# Editing a minibinder against a Chloroflexota YlxR domain-containing protein

Target sequence: MVKTASKQTKRPKHVPLRTCISCRETKSKRELLRVVRTPDGHVLIDDTGKKSGRGAYLCARLTCWKNALKSKRLEHEFEIAISDEDRANLEAYVATLPTD

Starting minibinder, 68 residues: SYEREFEELLNFIRRRRGNRQAVATRIVIFVKRMKRLGVSRGVIRRSLERISREFRFDFVMKIFDYFN

Folding the sequences together gives this model.
């Protein structure tokens, strides 16, 4: 029997690693969504990695987002209350991502 | 009432169906409001199933699962 390469989940060693603030798993930052608090106090997805502001990382899984938004983790991290509008936009963004 | 709010949601989606993000955000808002008003999980599920079937957005039932 030939073992498949799918059992090897090694991250490329030269790619920076980040930790999901919700589930605490450490992954390549390319596998995570960056969320930022902008200087004007909004909390938005940073899909290019270039938005100004303090950042945190989350898995693209809805369960990680549900947990992060229900808890105070993001609000504590960003030192700001996340508006209902920003929450709805974040939840909708994650829901519209392609699912594998 | 639930009936009026669901009809308003359908009308919004019909007008904006080319904008996935606007539609998704509006559905999230609808679900959150229905849950706050005590509408049953079953009614919400059937509402979103009708939307998914009529408009063919792949994210609708993911939104349902997120909140329920």
């Amino acid at each position: 029997m030939v073992k498949t390469a799918s059992k090897q989940t090694k991250r490329p060693k030269h790619v920076p690693l980040r930790t999901c603030i919700s589930c605490r798993e450490t992954k390549s930052k390319r596998e995570l969504l960056r969320v930022v608090r902008t200087p004007d106090g909004h909390v938005l997805i940073d899909d290019t990695g270039k938005k100004s502001g303090r950042g945190a990382y989350l898995c693209a899984r809805l369960t990680c987002w549900k947990n992060a938004l229900k808890s105070k983790r993001l609000e504590h991290e960003f030192e700001i209350a996340i508006s209902d509008e920003d929450r709805a936009n974040l939840e909708a963004y994650v829901a519209t991502l392609p699912t594998d | 009432s639930y009936e009026r709010e669901f009809e308003e949601l359908l009308n919004f989606i019909r007008r904006r169906r080319g904008n996935r993000q606007a539609v998704a955000t509006r559905i999230v808002i609808f679900v959150k409001r229905m849950k706050r008003l005590g509408v049953s999980r079953g009614v919400i599920r059937r509402s979103l199933e009708r939307i998914s079937r009529e408009f063919r957005f792949d994210f609708v039932m993911k939104i349902f699962d997120y909140f329920n």

The site is a helical surface of the target that includes Leu62, Lys66 and much of the stretch from Asp84 to Thr96. The binder meets it with helices 2 and 4. All structures and binding outcomes here come from computation, not measurement.

Every edit is to the binder. Each mutant is built on and compared with the reference, the best design so far.

## Helix 4 and its neighbours

Problem: Binder Phe59 rests on target Thr96, and Lys62 hydrogen-bonds to target Leu97's backbone. Tyr66 lies against target Leu62, Lys66 and Glu91, with a backbone hydrogen bond to Lys66. What do Phe59 to Lys, Lys62 to Phe and Tyr66 to Asn do to the complex?

Solution: They are predicted to weaken it greatly, leaving no reliable pose. Losing two aromatic contacts is a plausible cause.

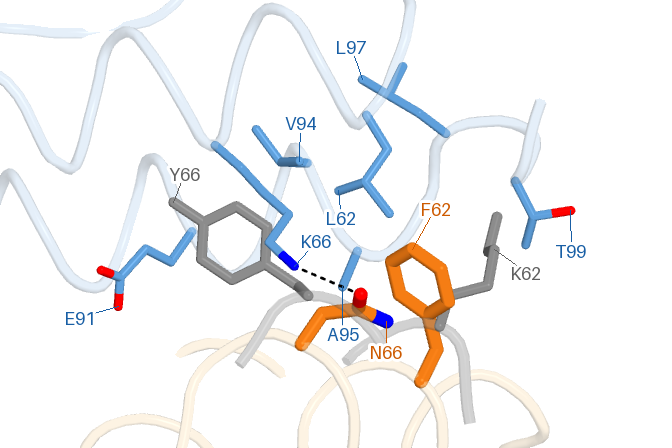
Tyr66 to Asn and Lys62 to Phe near target Leu62, Lys66, Glu91 and Leu97, with old side chains gray, new ones orange and target residues blue. Only one of the repeated predictions is pictured each time, with dashes for its possible hydrogen bonds; the description keeps to bonds found in a majority of the models.

Problem: Suppose someone swaps in Ile63 to Val, where the binder grazes target Ala95, and Tyr66 to Glu, replacing that well-packed ring. Is that an upgrade?

Solution: No, a large predicted downgrade, with no dependable placement. Glutamate probably covers less nonpolar surface and may repel target Glu91.

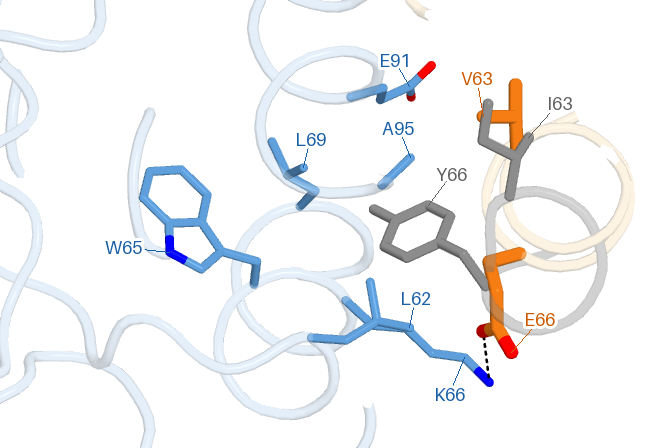
Tyr66 to Glu and Ile63 to Val near target Leu62, Lys66, Glu91 and Ala95.

Problem: Binder Lys32, on helix 2, forms a salt bridge with target Glu91. Would changing it and two helix 4 contacts (Lys32 to Arg, Lys62 to Arg, Tyr66 to His) outcompete the reference?

Solution: No, it is predicted to lose. Arg32 keeps the bridge but presses against the like-charged target Arg87. Arg62 reaches target Ala95's backbone and Thr99. His66 hydrogen-bonds to target Glu91 but gives up Leu62 and Lys66, while binder Thr25 loses its packing on target Ala88. The new bonds apparently cannot repay the lost packing.

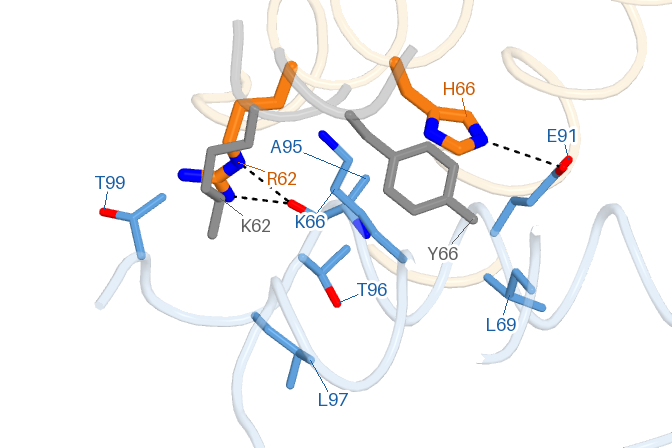
Tyr66 to His and Lys62 to Arg near target Lys66, Glu91, Ala95 and Thr99.

Problem: Binder Ala24 sits against target Ala92. What does Ala24 to Lys, again with Lys32 to Arg and Lys62 to Arg, do to the complex?

Solution: The prediction is a weaker complex. Lys24 only brushes target Ala92 and Thr96, and Arg32 again crowds target Arg87. Arg62 bonds to the target backbone at Thr96 and Leu97, while binder Phe59 loses Thr96. Poorer packing and charge repulsion may both contribute.

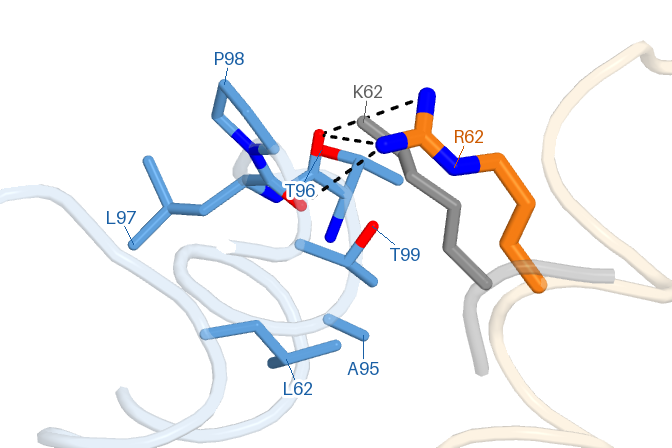
Lys62 to Arg near target Ala95, Thr96 and Leu97.

## Both contact helices and the surface beyond

Problem: On helix 2, Gln21 touches target Tyr93, Thr25 meets target Ala88 and hydrogen-bonds to Asn89, and Val28 nestles among target Ala88, Glu91 and Ala92. Are Gln21 to Lys, Thr25 to Val and Val28 to Leu an upgrade?

Solution: No, modelled binding falls sharply and the pose becomes uncertain. Valine lacks threonine's hydrogen-bonding hydroxyl, and leucine may be too long for this close fit.

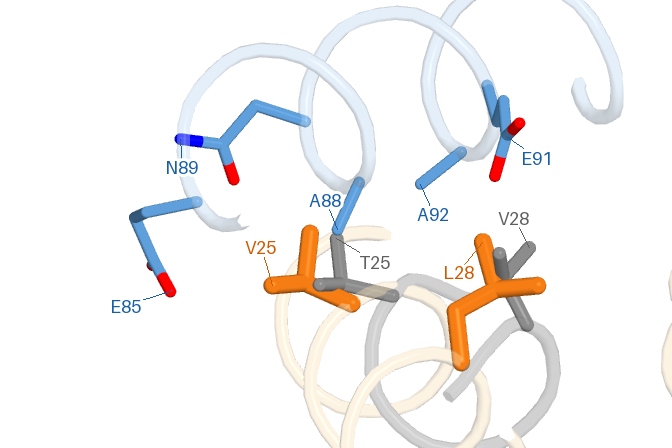
Val28 to Leu and Thr25 to Val near target Ala88, Asn89, Glu91 and Ala92.

Problem: Would Phe59 to Tyr, beside target Thr96, with Tyr66 to Thr, beside target Leu62, Lys66 and Glu91, outcompete the reference?

Solution: No, it is expected to lose. Tyr59 makes no lasting contact, and Thr66 retains only target Leu62. Threonine seems too short to span what the ring covers.

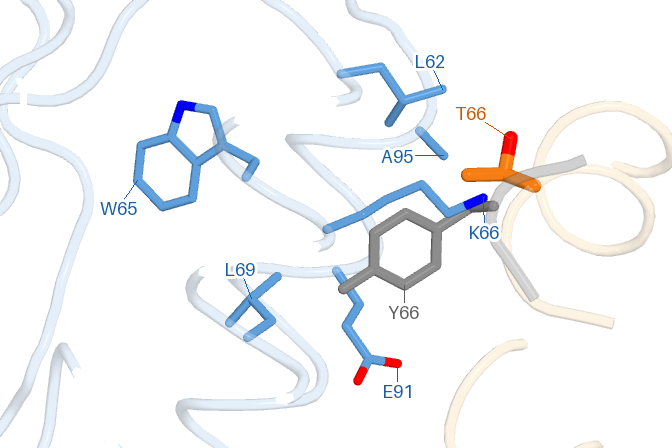
Tyr66 to Thr near target Leu62, Lys66 and Glu91.

Problem: Neither Arg4 on helix 1 nor Asp65 on helix 4 steadily touches the target. What do Arg4 to Glu and Asp65 to Asn do to the complex?

Solution: They strengthen it in the prediction, and this mutant becomes the reference. Neither new residue engages the target, and binder Phe59 loses its packing on target Thr96, so the contacts do not explain the gain.

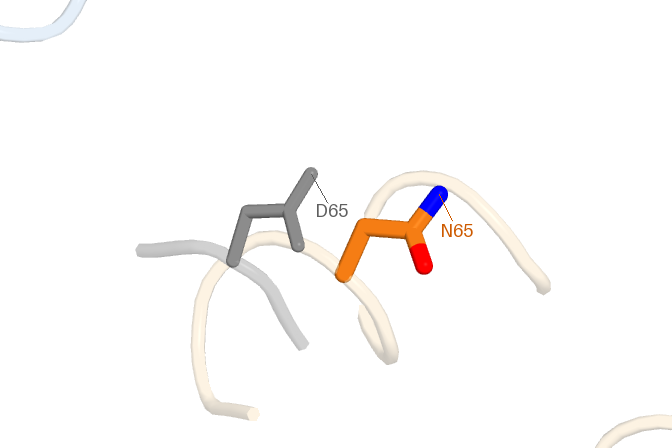
Asp65 to Asn, with no target residue near enough to draw.

Problem: Binder Thr25 lies against target Ala88 and Asn89, hydrogen-bonding to the latter, and Phe67 rests on target Glu91. Would swapping in Thr25 to Leu and Phe67 to Arg be an upgrade?

Solution: No, a steep predicted downgrade, without a trustworthy pose. Arginine could in principle pair with target Glu91, but losing both a hydroxyl and a ring probably matters more.

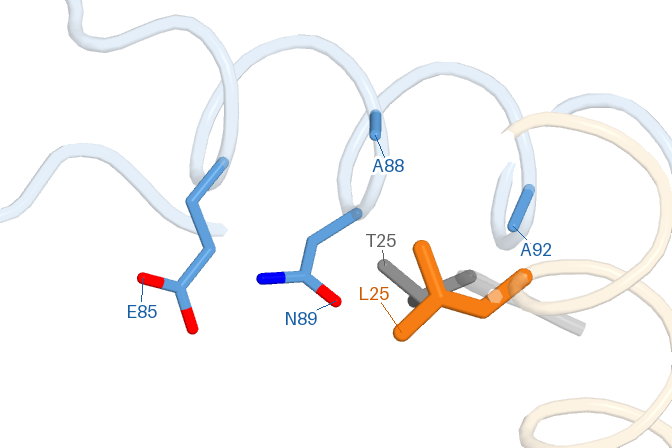
Thr25 to Leu near target Ala88, Asn89 and Ala92.

Problem: In the current reference, Lys62 leans on target Thr96, while Gln21 and helix 3's Ser52 have no steady partner. Would Gln21 to Asn, Ser52 to Ala and Lys62 to Asp outcompete it?

Solution: Yes, it is predicted to win, and all three edits carry forward. Asp62 still meets target Thr96, and the other two stay out of contact. Alanine may steady helix 3, and less positive charge may suit this generally basic target, but the contacts single out no cause.

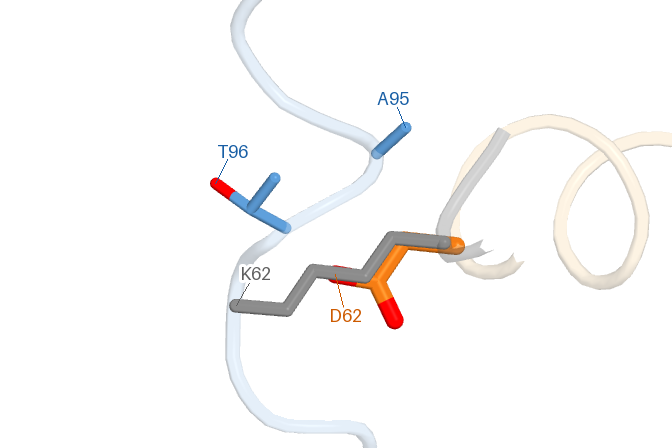
Lys62 to Asp near target Ala95 and Thr96.

## Around binder position 62

Problem: Binder Asp62 touches target Thr96, and Phe67 target Glu91. Tyr66 now spans target Leu62, Lys66, Glu91, Val94 and Ala95. What do Asp62 to Ser, Tyr66 to Arg and Phe67 to Val do to the complex?

Solution: They greatly weaken predicted binding, and no clear pose emerges. Removing adjacent rings likely strips helix 4 of much of its packing surface.

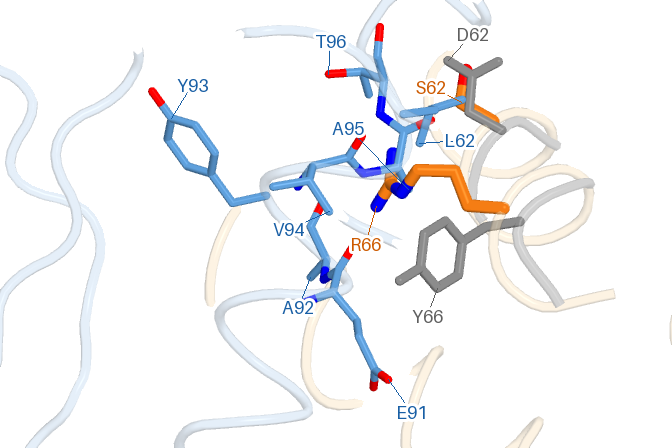
Tyr66 to Arg and Asp62 to Ser, overlaid on the earlier design's pose, near target Leu62, Glu91, Ala95 and Thr96.

Problem: Binder Phe59 skims target Thr96, Asp62 rests on it, and Ile63 skims target Ala95. Are Phe59 to Leu, Asp62 to Gly and Ile63 to Glu an upgrade?

Solution: No, a major computed downgrade, with the docking unresolved. Glycine may loosen helix 4, and glutamate puts charge where a nonpolar side chain sat.

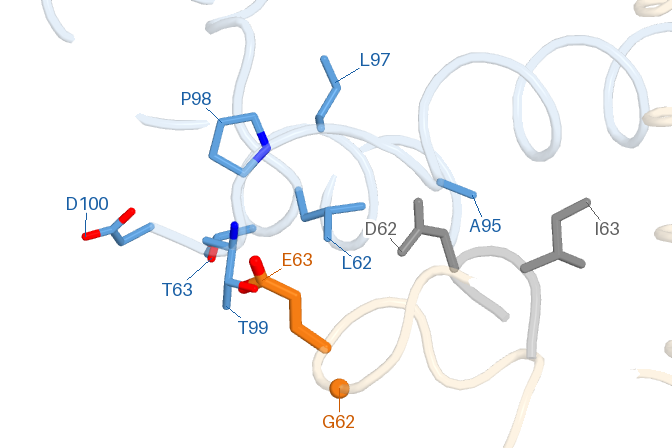
Asp62 to Gly and Ile63 to Glu, overlaid on the earlier design's pose, near target Leu62, Ala95 and Leu97.

Problem: Binder Ala24 grazes target Ala92, Thr25 bonds to target Asn89, and Asp62 meets target Thr96. Would Ala24 to Trp, Thr25 to Tyr and Asp62 to Thr outcompete the reference?

Solution: No, it is predicted to lose badly, with no credible pose. Two bulky rings may hold helix 2 away from the target's small alanines.

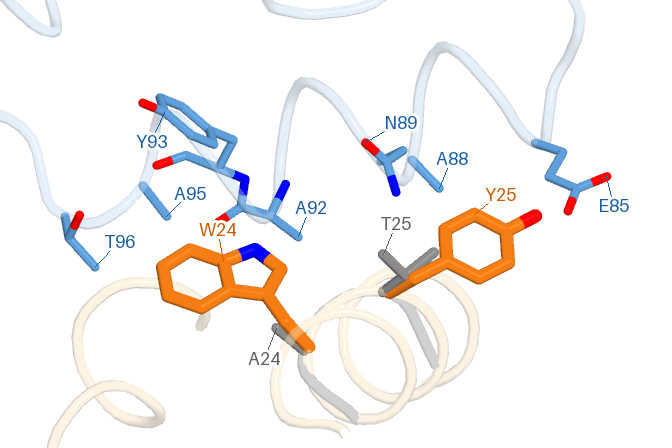
Thr25 to Tyr and Ala24 to Trp, overlaid on the earlier design's pose, near target Ala88, Asn89 and Ala92.

Problem: What do Thr25 to Glu, at the hydrogen bond to target Asn89, and Asp62 to Tyr, beside target Thr96, do to the complex?

Solution: The modelled complex is far weaker and its arrangement uncertain. Glutamate is polar but may be too long to replace threonine, and it brings negative charge near target Glu85. The tyrosine could also be responsible.

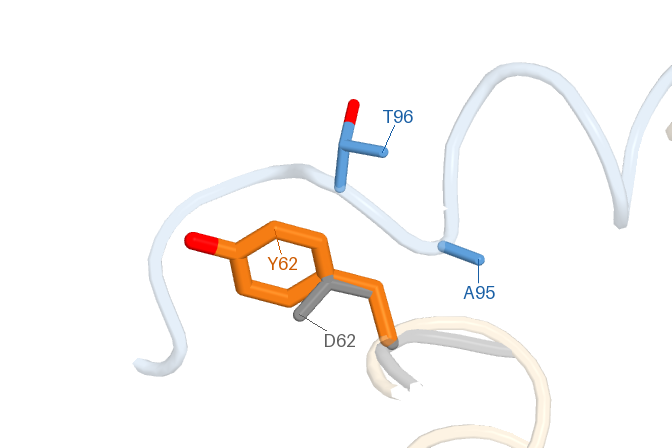
Asp62 to Tyr, overlaid on the earlier design's pose, near target Ala95 and Thr96.

Problem: Suppose Asp62 to Leu, against target Thr96, accompanies Tyr66 to Arg, against the patch around target Leu62. Is that an upgrade?

Solution: No, predicted binding drops heavily and no pose is convincing. Binder Phe67 stays this time, so its ring is not enough to rescue these edits. Arginine may pack poorly and repel target Lys66.

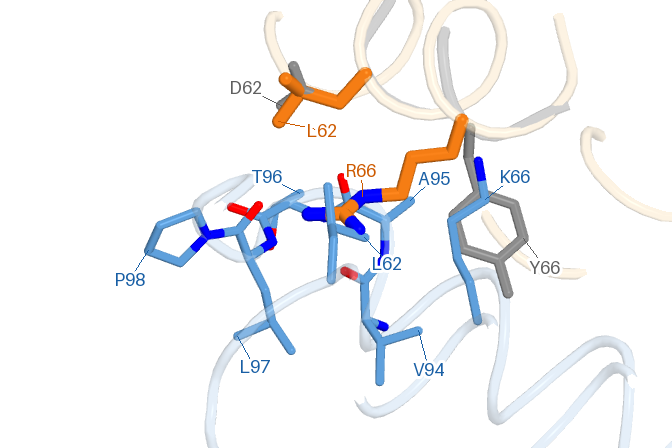
Tyr66 to Arg and Asp62 to Leu, overlaid on the earlier design's pose, near target Leu62, Lys66, Ala95 and Thr96.

## Around target Glu91 and the flanking alanines

Problem: Binder Ala24 lightly touches target Ala92, and Phe67 lies on target Glu91. Would Ala24 to Pro with Phe67 to Tyr outcompete the reference?

Solution: No, the prediction favors the reference. Tyr67 adds a hydrogen bond to target Glu91, and Pro24 still grazes Ala92. However, binder Val28 loses target Glu91 and Ile29 loses target Ala88, suggesting that proline disturbs helix 2.

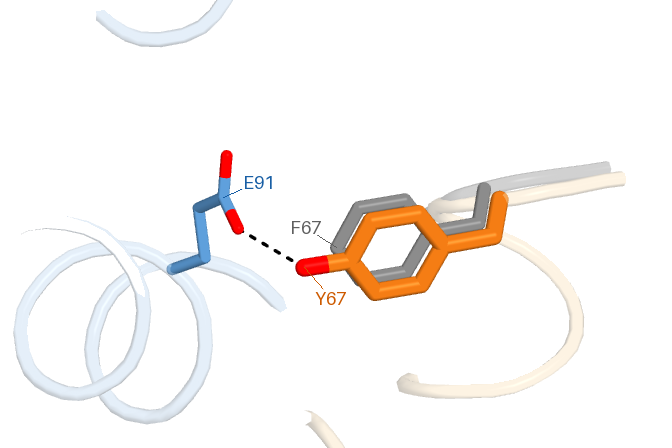
Phe67 to Tyr beside target Glu91.

Problem: What do Asp62 to Ser, at the contact with target Thr96, and Ile63 to Trp, just touching target Ala95, do to the complex?

Solution: They are expected to weaken it severely, and the binder finds no settled position. Tryptophan may not fit, though smaller residues at 63 also appear in poor mutants, and the serine may share the blame.

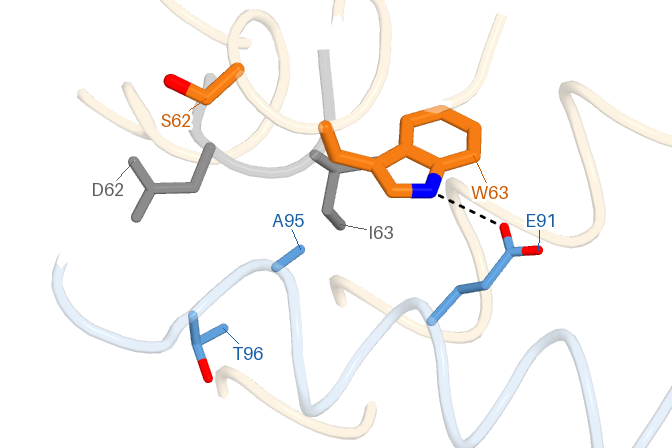
Ile63 to Trp and Asp62 to Ser near target Glu91, Ala95 and Thr96.

Problem: Binder Val28 fits among target Ala88, Glu91 and Ala92, and Tyr66 covers the patch from target Leu62 to Ala95. Is swapping in Val28 to Leu and Tyr66 to Trp an upgrade?

Solution: No, a large predicted downgrade, with no reliable pose. Both edits keep the general chemistry but add bulk, so shape probably matters at one or both positions.

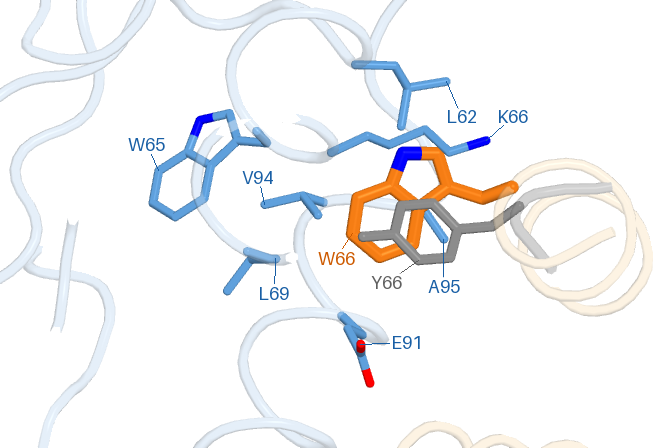
Tyr66 to Trp, overlaid on the earlier design's pose, near target Leu62, Lys66, Glu91 and Val94.

Problem: Asn11 on helix 1 has no steady target partner, Ala24 grazes target Ala92, and Ile29 rests on target Ala88. Would Asn11 to Asp, Ala24 to Gly and Ile29 to Leu outcompete the reference?

Solution: Yes, it is predicted to, and it becomes the new reference. Gly24 and Leu29 keep the same partners, and Asp11 has none. Binder Asp62 gains target Ala95, while Tyr66 loses target Val94. The binder may seat a little differently, but no single edit can be credited.

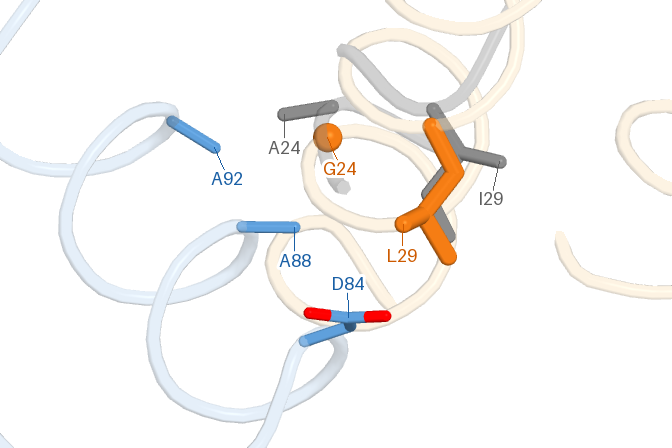
Ile29 to Leu and Ala24 to Gly near target Asp84, Ala88 and Ala92.

Problem: On helix 2, Arg20 brushes target Thr96, while Leu37 has no steady contact, like Arg16 in the preceding loop. What do Arg16 to Asn, Arg20 to Leu and Leu37 to Glu do to the complex?

Solution: Nothing notable is predicted, so the reference stays. None of the new residues holds a target contact, suggesting that these positions contribute little.

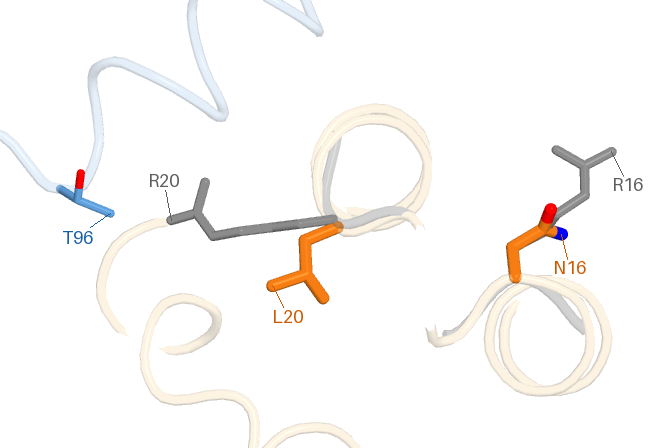
Arg20 to Leu and Arg16 to Asn, with target Thr96.

## The interface as a whole

The best design carries Arg4 to Glu, Asn11 to Asp, Gln21 to Asn, Ala24 to Gly, Ile29 to Leu, Ser52 to Ala, Lys62 to Asp and Asp65 to Asn. Its predicted binding is far better than the starting design's, and its interface is modelled with confidence.

Final sequence: SYEEEFEELLDFIRRRRGNRNAVGTRIVLFVKRMKRLGVSRGVIRRSLERIAREFRFDFVMDIFNYFN

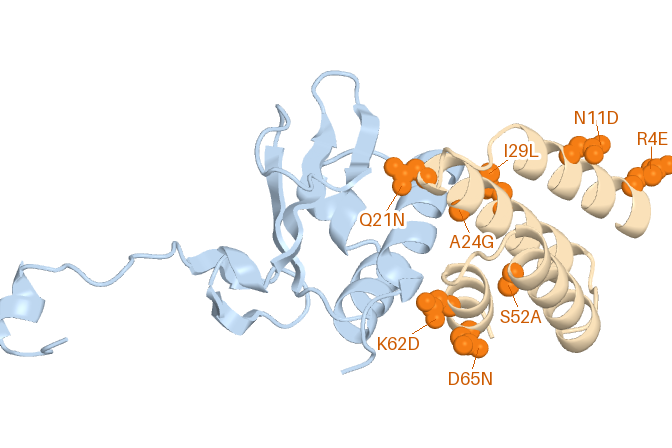
The final complex, with the target pale blue, the binder pale orange and side chains that differ from the start as orange spheres.

Because every mutant combines edits, preferences at individual positions remain inferences. On helix 2, the predictions favor compact side chains: glycine or alanine at 24, Thr25 to hydrogen-bond with target Asn89, Val28 between target Ala88 and Ala92, and leucine or isoleucine at 29 against target Ala88. Lys32 supplies the salt bridge to target Glu91, though it too sits near target Arg87.

On helix 4, they favor Tyr66 across target Leu62, Lys66, Glu91 and Ala95, since every mutant replacing it fares worse. They also favor Phe67 on target Glu91, Asp62 against target Ala95 and Thr96, and keeping Ile63.

The predictions discourage added bulk at binder positions 24, 25 and 28, proline at 24, arginine at 32, and trading established packing for an extra hydrogen bond.